How can a binder grip a surface where aromatic rings lie among charged side chains? That is the problem posed by this largely helical site on the regulator of nucleoside diphosphate kinase from an Ignavibacteriota bacterium. Its tryptophan, phenylalanines and tyrosines offer nonpolar surface to bury, while its arginines, lysine and aspartates need water or polar partners.

Target sequence: MKKSIYITDFDMRRFKWLANNAAKFDELYKKNIYRLEKELEKALIVEPKEIPPSVITMYTTYKIKDLATDKENTYTLVFPFDADTGQNKISILTQIGVSSIGLSSGDVIEFEDASGKRKIEIVEIIYQPEREGLFYS

The binder is a nanobody (VHH) of 117 residues, starting from this sequence: QVQLQESGGGLVQPGGSLRLSCAASGSTFSRLIVGWYRQAPGKQRELVAAIGSNGITFYADSVKGRFTISRDNAKNTVYLQMNSLKPEDTAVYYCTAFDIRRAQEYWGQGTQVTVSS

Predicted starting complex, target first:
């Protein structure tokens, strides 16, 4: 309920398609589609040229830090059909993926998994397509 | 920018088999999500089968076990193998594709499948 997030109208269009269609491909996606829809309800929609360079958009590469273990990971946020754990490409329809969209450096995600409660800090935006002038990645 | 061309429709006896093909031109085929819809006279269009770029498949309950969707990225083609056909499978079958990287949906013109004695 707290903070609105910025999402590009291009990503929003793709998220709408995903929400309408992806559950038909795999029951696994249903839970995270619901989570994605909840995140999008309060999104501020901007054109790609207007997105702040510090915001995680689709195909952004960013670094996170698990605040309990200090372990850092670098991910690229992708759609499900581009996911590849070996290349650190995480799907928007994973718990970390859906929680990352629209966040900026310094933001913290809280969630619970099999290991218990986790706090994950967004440390750095390494590459954002829109910051580099690539508005339709 | 993607064009879809269906082929393989026709008349077949109950219990028979038919293979539909959907050839895509234009965009990079390997990232397309491709599916088949069908529409019988007087009925709403329904999703029959779909295959994602990563090979994950979906089938409507009415066709599970009888239909198989597959893709051949080298030929930019998706196939729908339809076995054990029933009169209720009679419909126009449409190939559809979605390019997630362009946020664009494409439809073919449809091909008629008729299952009749």
């Amino acid at each position: 309920m707290k903070k609105s997030i910025y999402i590009t109208d291009f990503d929003m269009r793709r998220f709408k398609w995903l929400a309408n269609n992806a559950a038909k491909f795999d029951e696994l996606y249903k839970k995270n589609i619901y989570r994605l829809e909840k995140e999008l309800e309060k999104a501020l929609i901007v054109e790609p040229k207007e997105i702040p360079p510090s915001v995680i958009t689709m195909y952004t590469t960013y670094k996170i830090k698990d605040l309990a273990t200090d372990k850092e990971n670098t991910y690229t946020l992708v759609f499900p059909f581009d996911a590849d754990t070996g290349q650190n490409k995480i799907s928007i329809l994973t718990q970390i993926g859906v929680s990352s969209i629209g966040l900026s450096s310094g933001d913290v995600i809280e969630f619970e998994d099999a290991s218990g409660k986790r706090k994950i800090e967004i440390v750095e935006i390494i590459y954002q397509p829109e910051r580099e002038g690539l508005f339709y990645s | 920018q993607v064009q879809l061309q269906e082929s393989g429709g026709g008349l077949v006896q109950p219990g028979g088999s038919l293979r539909l093909s959907c050839a895509a031109s234009g965009s990079t085929f390997s990232r397309l999500i491709v599916g088949w819809y069908r529409q019988a006279p007087g009925k709403q269009r329904e999703l029959v089968a779909a295959i994602g770029s990563n090979g994950i498949t979906f089938y409507a309950d009415s066709v599970k076990g009888r239909f198989t969707i597959s893709r051949d990225n080298a030929k930019n083609t998706v196939y729908l193998q339809m076995n054990s056909l029933k009169p209720e499978d009679t419909a126009v079958y449409y190939c559809t594709a979605f390019d997630i990287r362009r946020a664009q949906e494409y439809w073919g013109q449809g091909t008629q499948v008729t299952v009749s004695s």

All structures and binding outcomes described here come from computation rather than measurement. Residues are numbered sequentially along each chain, not by an antibody scheme. Each candidate makes substitutions in the parent sequence, the best binder so far, and is compared with it.

## Candidate 1: E105F

Binder residue E105, in CDR3, only grazes target W17. Is the E105F variant a weaker or stronger partner for the target?

Prediction: Weaker, it appears, so the starting design remains the parent sequence. No reliable bound structure emerges to explain why. Placing a ring near the target's tryptophan does not seem sufficient to make a useful contact.

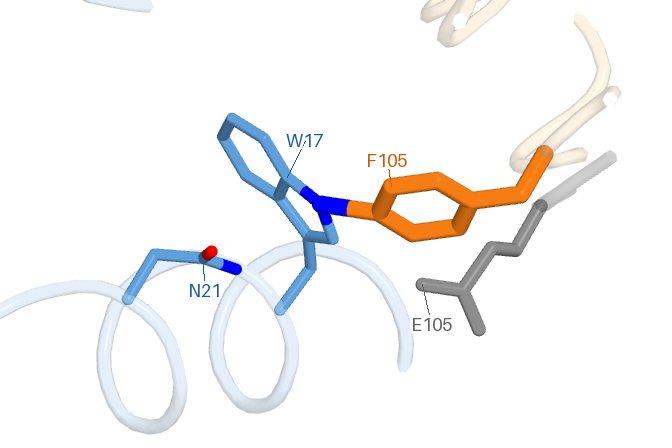
E105F beside target W17 and N21, with the old side chain gray, the new one orange and target residues blue. These views use one predicted model apiece and draw its polar contacts as dashes; a bond that most other predictions lack is treated as absent in the text.

## Candidate 2: A103N

In CDR3, A103 rests against target F10, R13 and R14. Does the A103N variant bind more tightly than the parent sequence?

Prediction: Yes, modelled binding is tighter, and A103N is carried forward. N103 packs only against target R14, but elsewhere binder I56 gains contact with target F25, and binder I100 with target L18. The benefit may come from a small resettling of the whole nanobody.

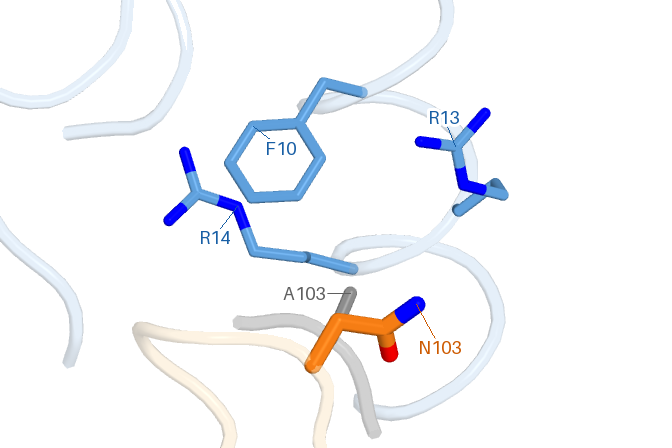
A103N with target F10, R13 and R14.

## Candidate 3: I56V and I100V

I56 in CDR2 touches target F25 and D26, while I100 in CDR3 sits among target W17, L18, F79 and F81. How does the variant with I56V and I100V stack up against the parent sequence?

Prediction: Far behind it, and the pair is dropped. The variant cannot be placed on the target with confidence. Each valine is a carbon smaller than isoleucine, so lost nonpolar packing is plausible, though neither substitution can be singled out.

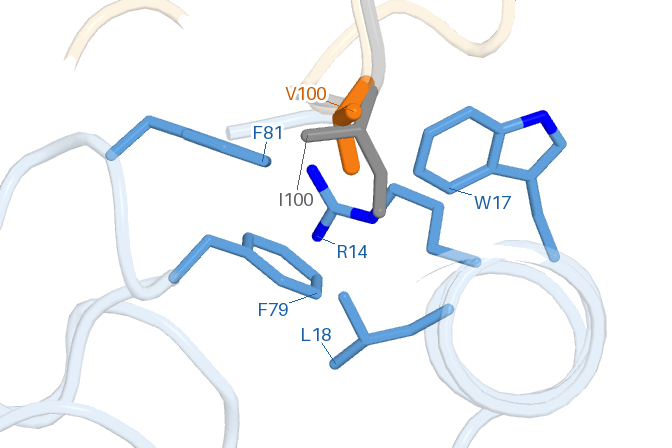
I100V among target R14, W17, L18, F79 and F81.

## Candidate 4: G52A and I100V

G52 in CDR2 hardly reaches target F25, and binder I100 contacts target W17, L18, F79 and F81. What is the expected binding outcome of G52A with I100V?

Prediction: Probably much improved binding, and both substitutions enter the parent sequence. A52 meets target F25 and F81, and V100 keeps W17 and F79. Binder N54 gains contact with F81, while binder R101 loses its salt bridge to target D82. The new alanine methyl may fill a gap between aromatic rings, although it is not tested alone. I100V also appears in the previous candidate, so the accompanying substitution evidently matters.

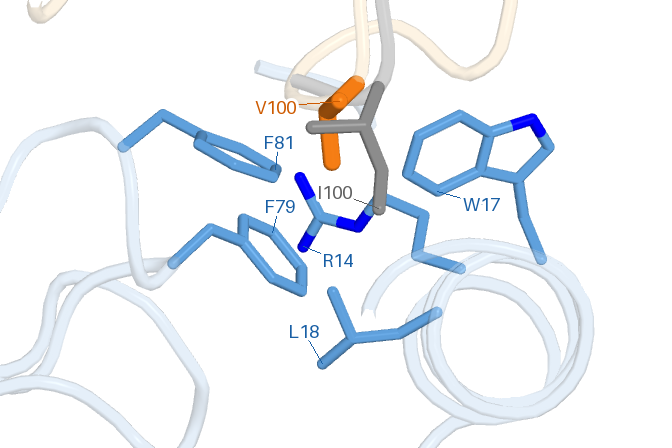
I100V and the surrounding target residues R14, W17, L18, F79 and F81.

## Candidate 5: A50W and I56Y

A50 and I56, both in CDR2, lie against target F25. Do A50W and I56Y make a weaker or stronger partner?

Prediction: Much weaker, it appears, and neither is kept. W50 reaches target W17, N21 and F25, and Y56 touches F25 and D26. These broader contacts do not explain the loss, though such bulky rings might crowd the fit around F25.

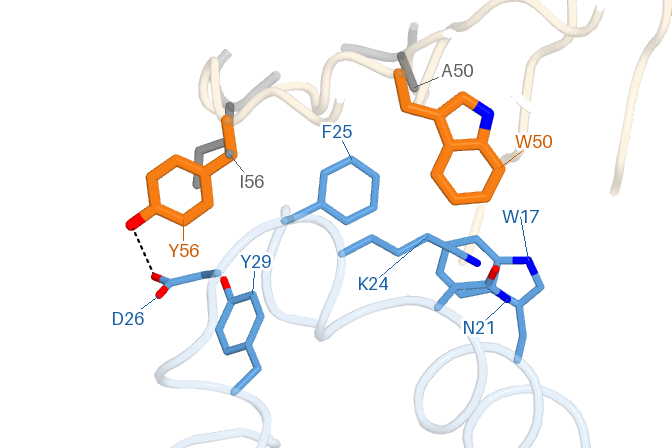
A50W and I56Y with target W17, N21, K24, F25, D26 and Y29.

## Candidate 6: F98I

The ring of F98, in CDR3, packs against target W17. Does the F98I variant hold the target more tightly than the parent sequence?

Prediction: No; computed binding is far weaker, so F98 stays. The model finds no dependable arrangement of the complex. Isoleucine is also hydrophobic, which suggests that W17 calls for the shape or reach of a flat ring as well as a nonpolar neighbor.

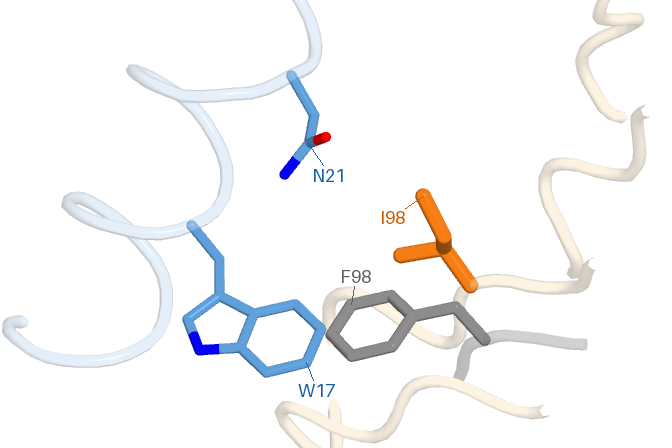
F98I beside target W17 and N21.

## Candidate 7: F98L and R102L

Within CDR3, F98 contacts target W17, and R102 just brushes target F10 and Y136. Where does a variant with F98L and R102L stand relative to the parent sequence?

Prediction: Far behind, with no trustworthy bound structure, and it is set aside. Losing the ring at position 98 is a likely cause, given F98I, but R102L may contribute.

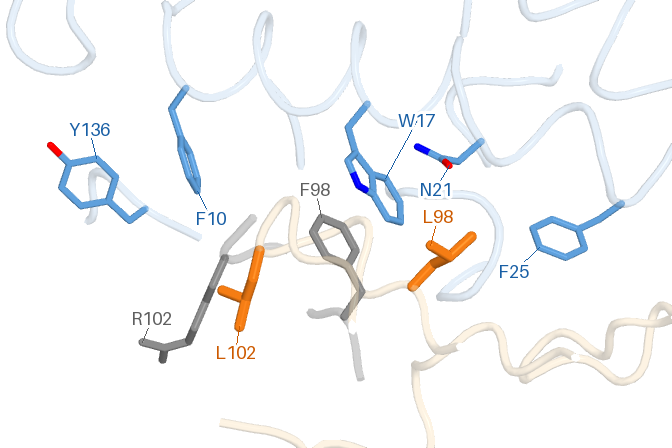
F98L and R102L with target F10, W17, N21, F25 and Y136.

## Candidate 8: S53R and F98M

S53 in CDR2 hydrogen-bonds to the backbone of target F81, and binder F98 leans on target W17. What is expected from S53R with F98M?

Prediction: Probably greatly diminished binding, leaving the parent sequence in place. R53 forms a salt bridge with target D82 in place of the backbone bond, M98 still touches W17, and binder N54 loses contact with F81. The new charge pair may be a poor trade for the fit around F81, or methionine a poor stand-in for a ring, or both.

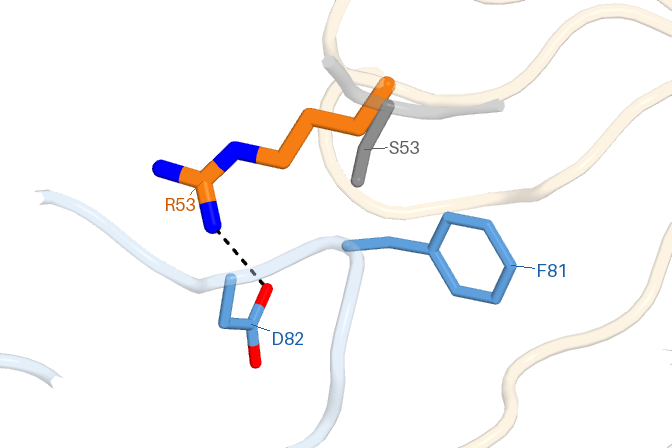
S53R near target F81 and D82.

## Candidate 9: I56R and N103S

I56 in CDR2 rests on target F25, and N103 in CDR3 on target R14. Is the variant with I56R and N103S a weaker or stronger partner?

Prediction: Stronger, it appears, and it becomes the parent sequence. R56 packs against target F25 and D26 and forms a salt bridge with D26. S103 touches target F10 and R14 and hydrogen-bonds to R13, while binder framework residue L47 gains contact with target K24. Arginine plausibly suits its spot by offering a nonpolar stem to the ring and a positive tip to the acid, and serine brings a compact hydroxyl. Either or both could account for the gain.

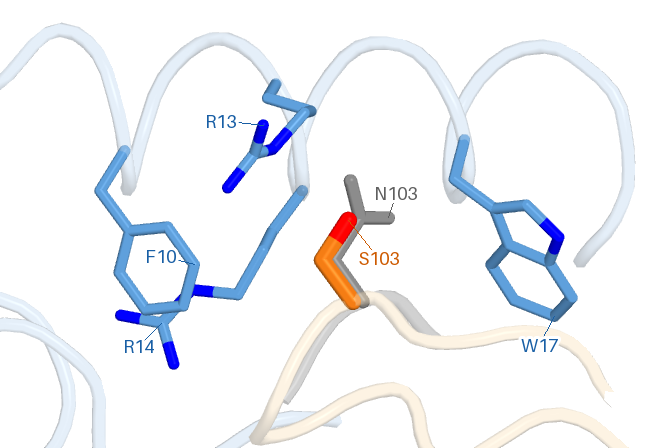
N103S with target F10, R13, R14 and W17.

## Candidate 10: R102S

R102 in CDR3 makes only glancing contact with target F10 and Y136. Does R102S tighten binding?

Prediction: No, modelled binding is essentially unchanged, and the parent sequence keeps R102. S102 grazes F10. Binder R101 loses its packing with target S137, and binder S103 its packing with target F10 and R14. Neither these contacts nor the charge at position 102 seems decisive.

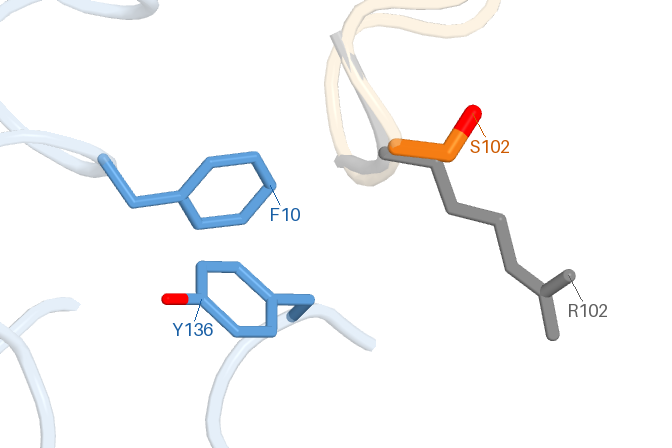
R102S beside target F10 and Y136.

## Candidate 11: T57N and F98I

T57 in CDR2 skims target K24 and F25, while binder F98 lies against target W17. How does the combination of T57N and F98I compare with the parent sequence?

Prediction: It falls far behind and is discarded. Its placement on the target is uncertain. F98I alone is already costly in an earlier parent sequence, so the missing ring probably suffices to explain this, and the effect of T57N remains unknown.

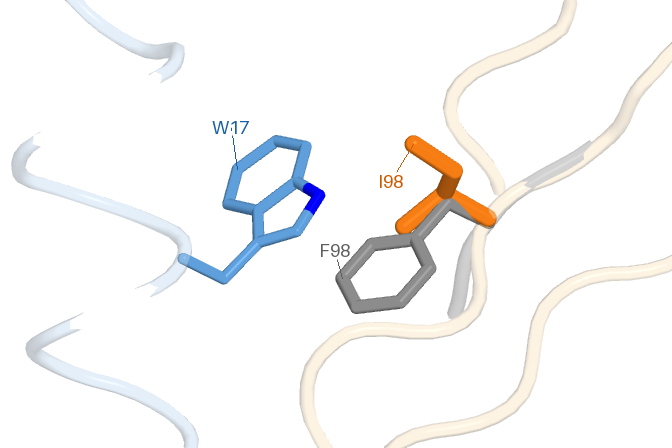
F98I next to target W17.

## Candidate 12: A52L and N54S

In CDR2, A52 nestles against target F25 and F81, and N54 also touches F81. What binding outcome is expected of A52L with N54S?

Prediction: Probably sharply diminished binding, so neither is adopted. There is no convincing complex to inspect. Leucine may overfill a space that suits a methyl group, and the shorter serine may give up contact with F81.

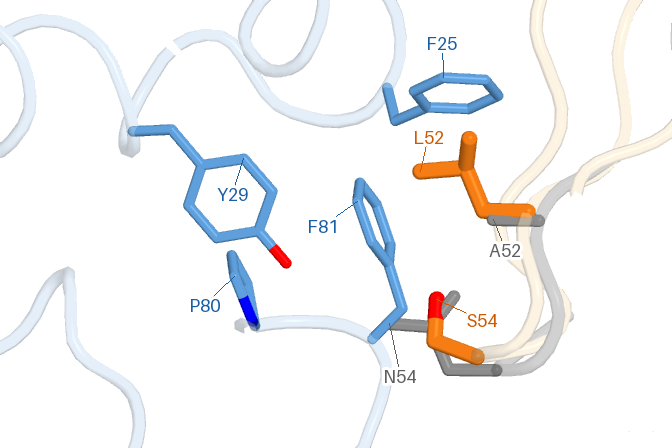
A52L and N54S with target F25, Y29, P80 and F81.

## Candidate 13: R101Q and S103T

In CDR3, R101 touches target Y59 and S137 and makes a backbone hydrogen bond with target R14. Binder S103 contacts target F10 and R14 and hydrogen-bonds to R13. Do R101Q and S103T give a weaker or stronger partner?

Prediction: Far weaker, it appears, and the parent sequence stands. The bound geometry is too uncertain to show why. Glutamine gives up charge and reach, and threonine adds a methyl beside the hydroxyl, so either could unsettle the loop.

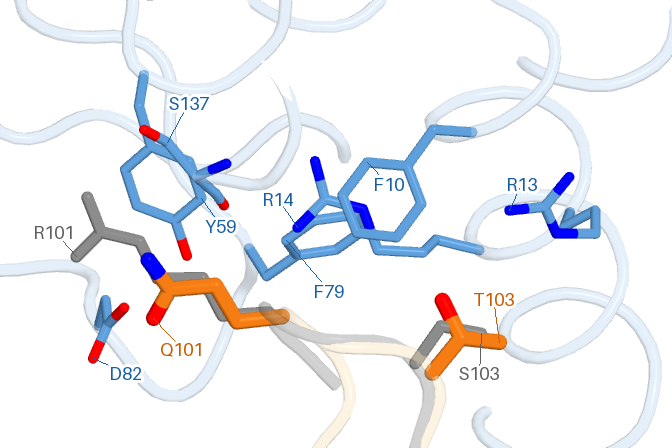
R101Q and S103T with target F10, R13, R14, Y59, F79, D82 and S137.

## Candidate 14: N54S and R102F

N54 in CDR2 lies against target F81, and R102 in CDR3 scarcely meets target F10 and Y136. Does the variant with N54S and R102F bind more tightly than the parent sequence?

Prediction: No; expected binding is much weaker, and both are dropped. No clear binding mode emerges. N54S recurs from candidate 12, which casts suspicion on it, but it is never tested alone, and position 102 may tolerate serine without tolerating a ring.

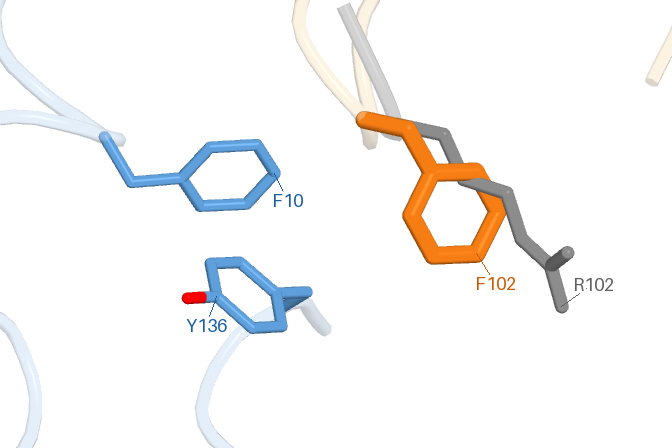
R102F near target F10 and Y136.

## Candidate 15: I51Q and A52Y

In CDR2, I51 has only marginal contact with target F25, whereas A52 packs against both F25 and F81. How does the variant with I51Q and A52Y stack up against the parent sequence?

Prediction: Far behind it, without a credible docked structure, and it is not retained. Tyrosine, like leucine, may be too large for position 52. A polar glutamine at 51 could also disturb the nanobody's own packing.

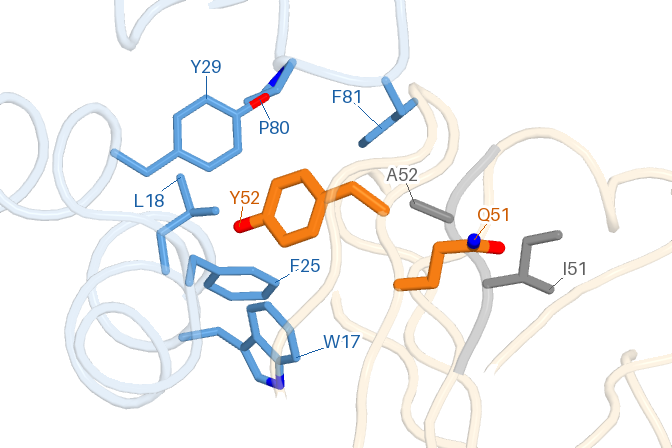
I51Q and A52Y with target W17, L18, F25, Y29, P80 and F81.

## Which design comes out on top?

Candidate 9 is the overall best. It differs from the start by G52A, I56R, I100V and A103S, the last reached by way of asparagine. It is predicted to bind far better than the starting design, and its interface is modelled with confidence.

Final sequence: QVQLQESGGGLVQPGGSLRLSCAASGSTFSRLIVGWYRQAPGKQRELVAAIASNGRTFYADSVKGRFTISRDNAKNTVYLQMNSLKPEDTAVYYCTAFDVRRSQEYWGQGTQVTVSS

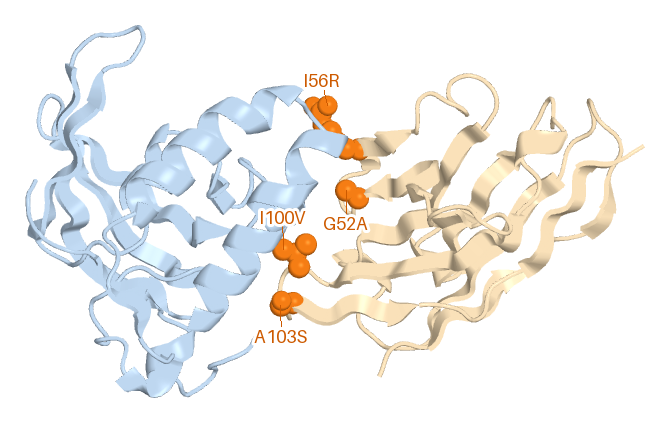
The whole final complex, with the target pale blue, the binder pale orange and side chains that differ from the start as orange spheres.

## What does this target want from a binder?

The predictions favor closely fitted nonpolar cover for target W17, F25, F79 and F81, supplied by binder I33, A50, A52, F58, F98 and V100. The clearest preference is for phenylalanine at 98, against W17. Small side chains at 50 and 52 and a compact hydrophobic one at 100 also appear suitable, though that evidence comes from paired substitutions.

Around this core, the favored design pairs binder R56 with target D26, sets binder S53 and N54 against target F81, and rests binder L47 on target K24. In CDR3, R101 reaches target R14, Y59 and S137, and the small, polar S103 hydrogen-bonds to target R13. Binder position 102 accepts either arginine or serine.

The predictions argue against replacing the ring at 98 with an aliphatic chain or putting phenylalanine at 105 and, less directly, against bulk at 50 or 52. Added contacts, even a salt bridge, do not by themselves ensure better predicted binding.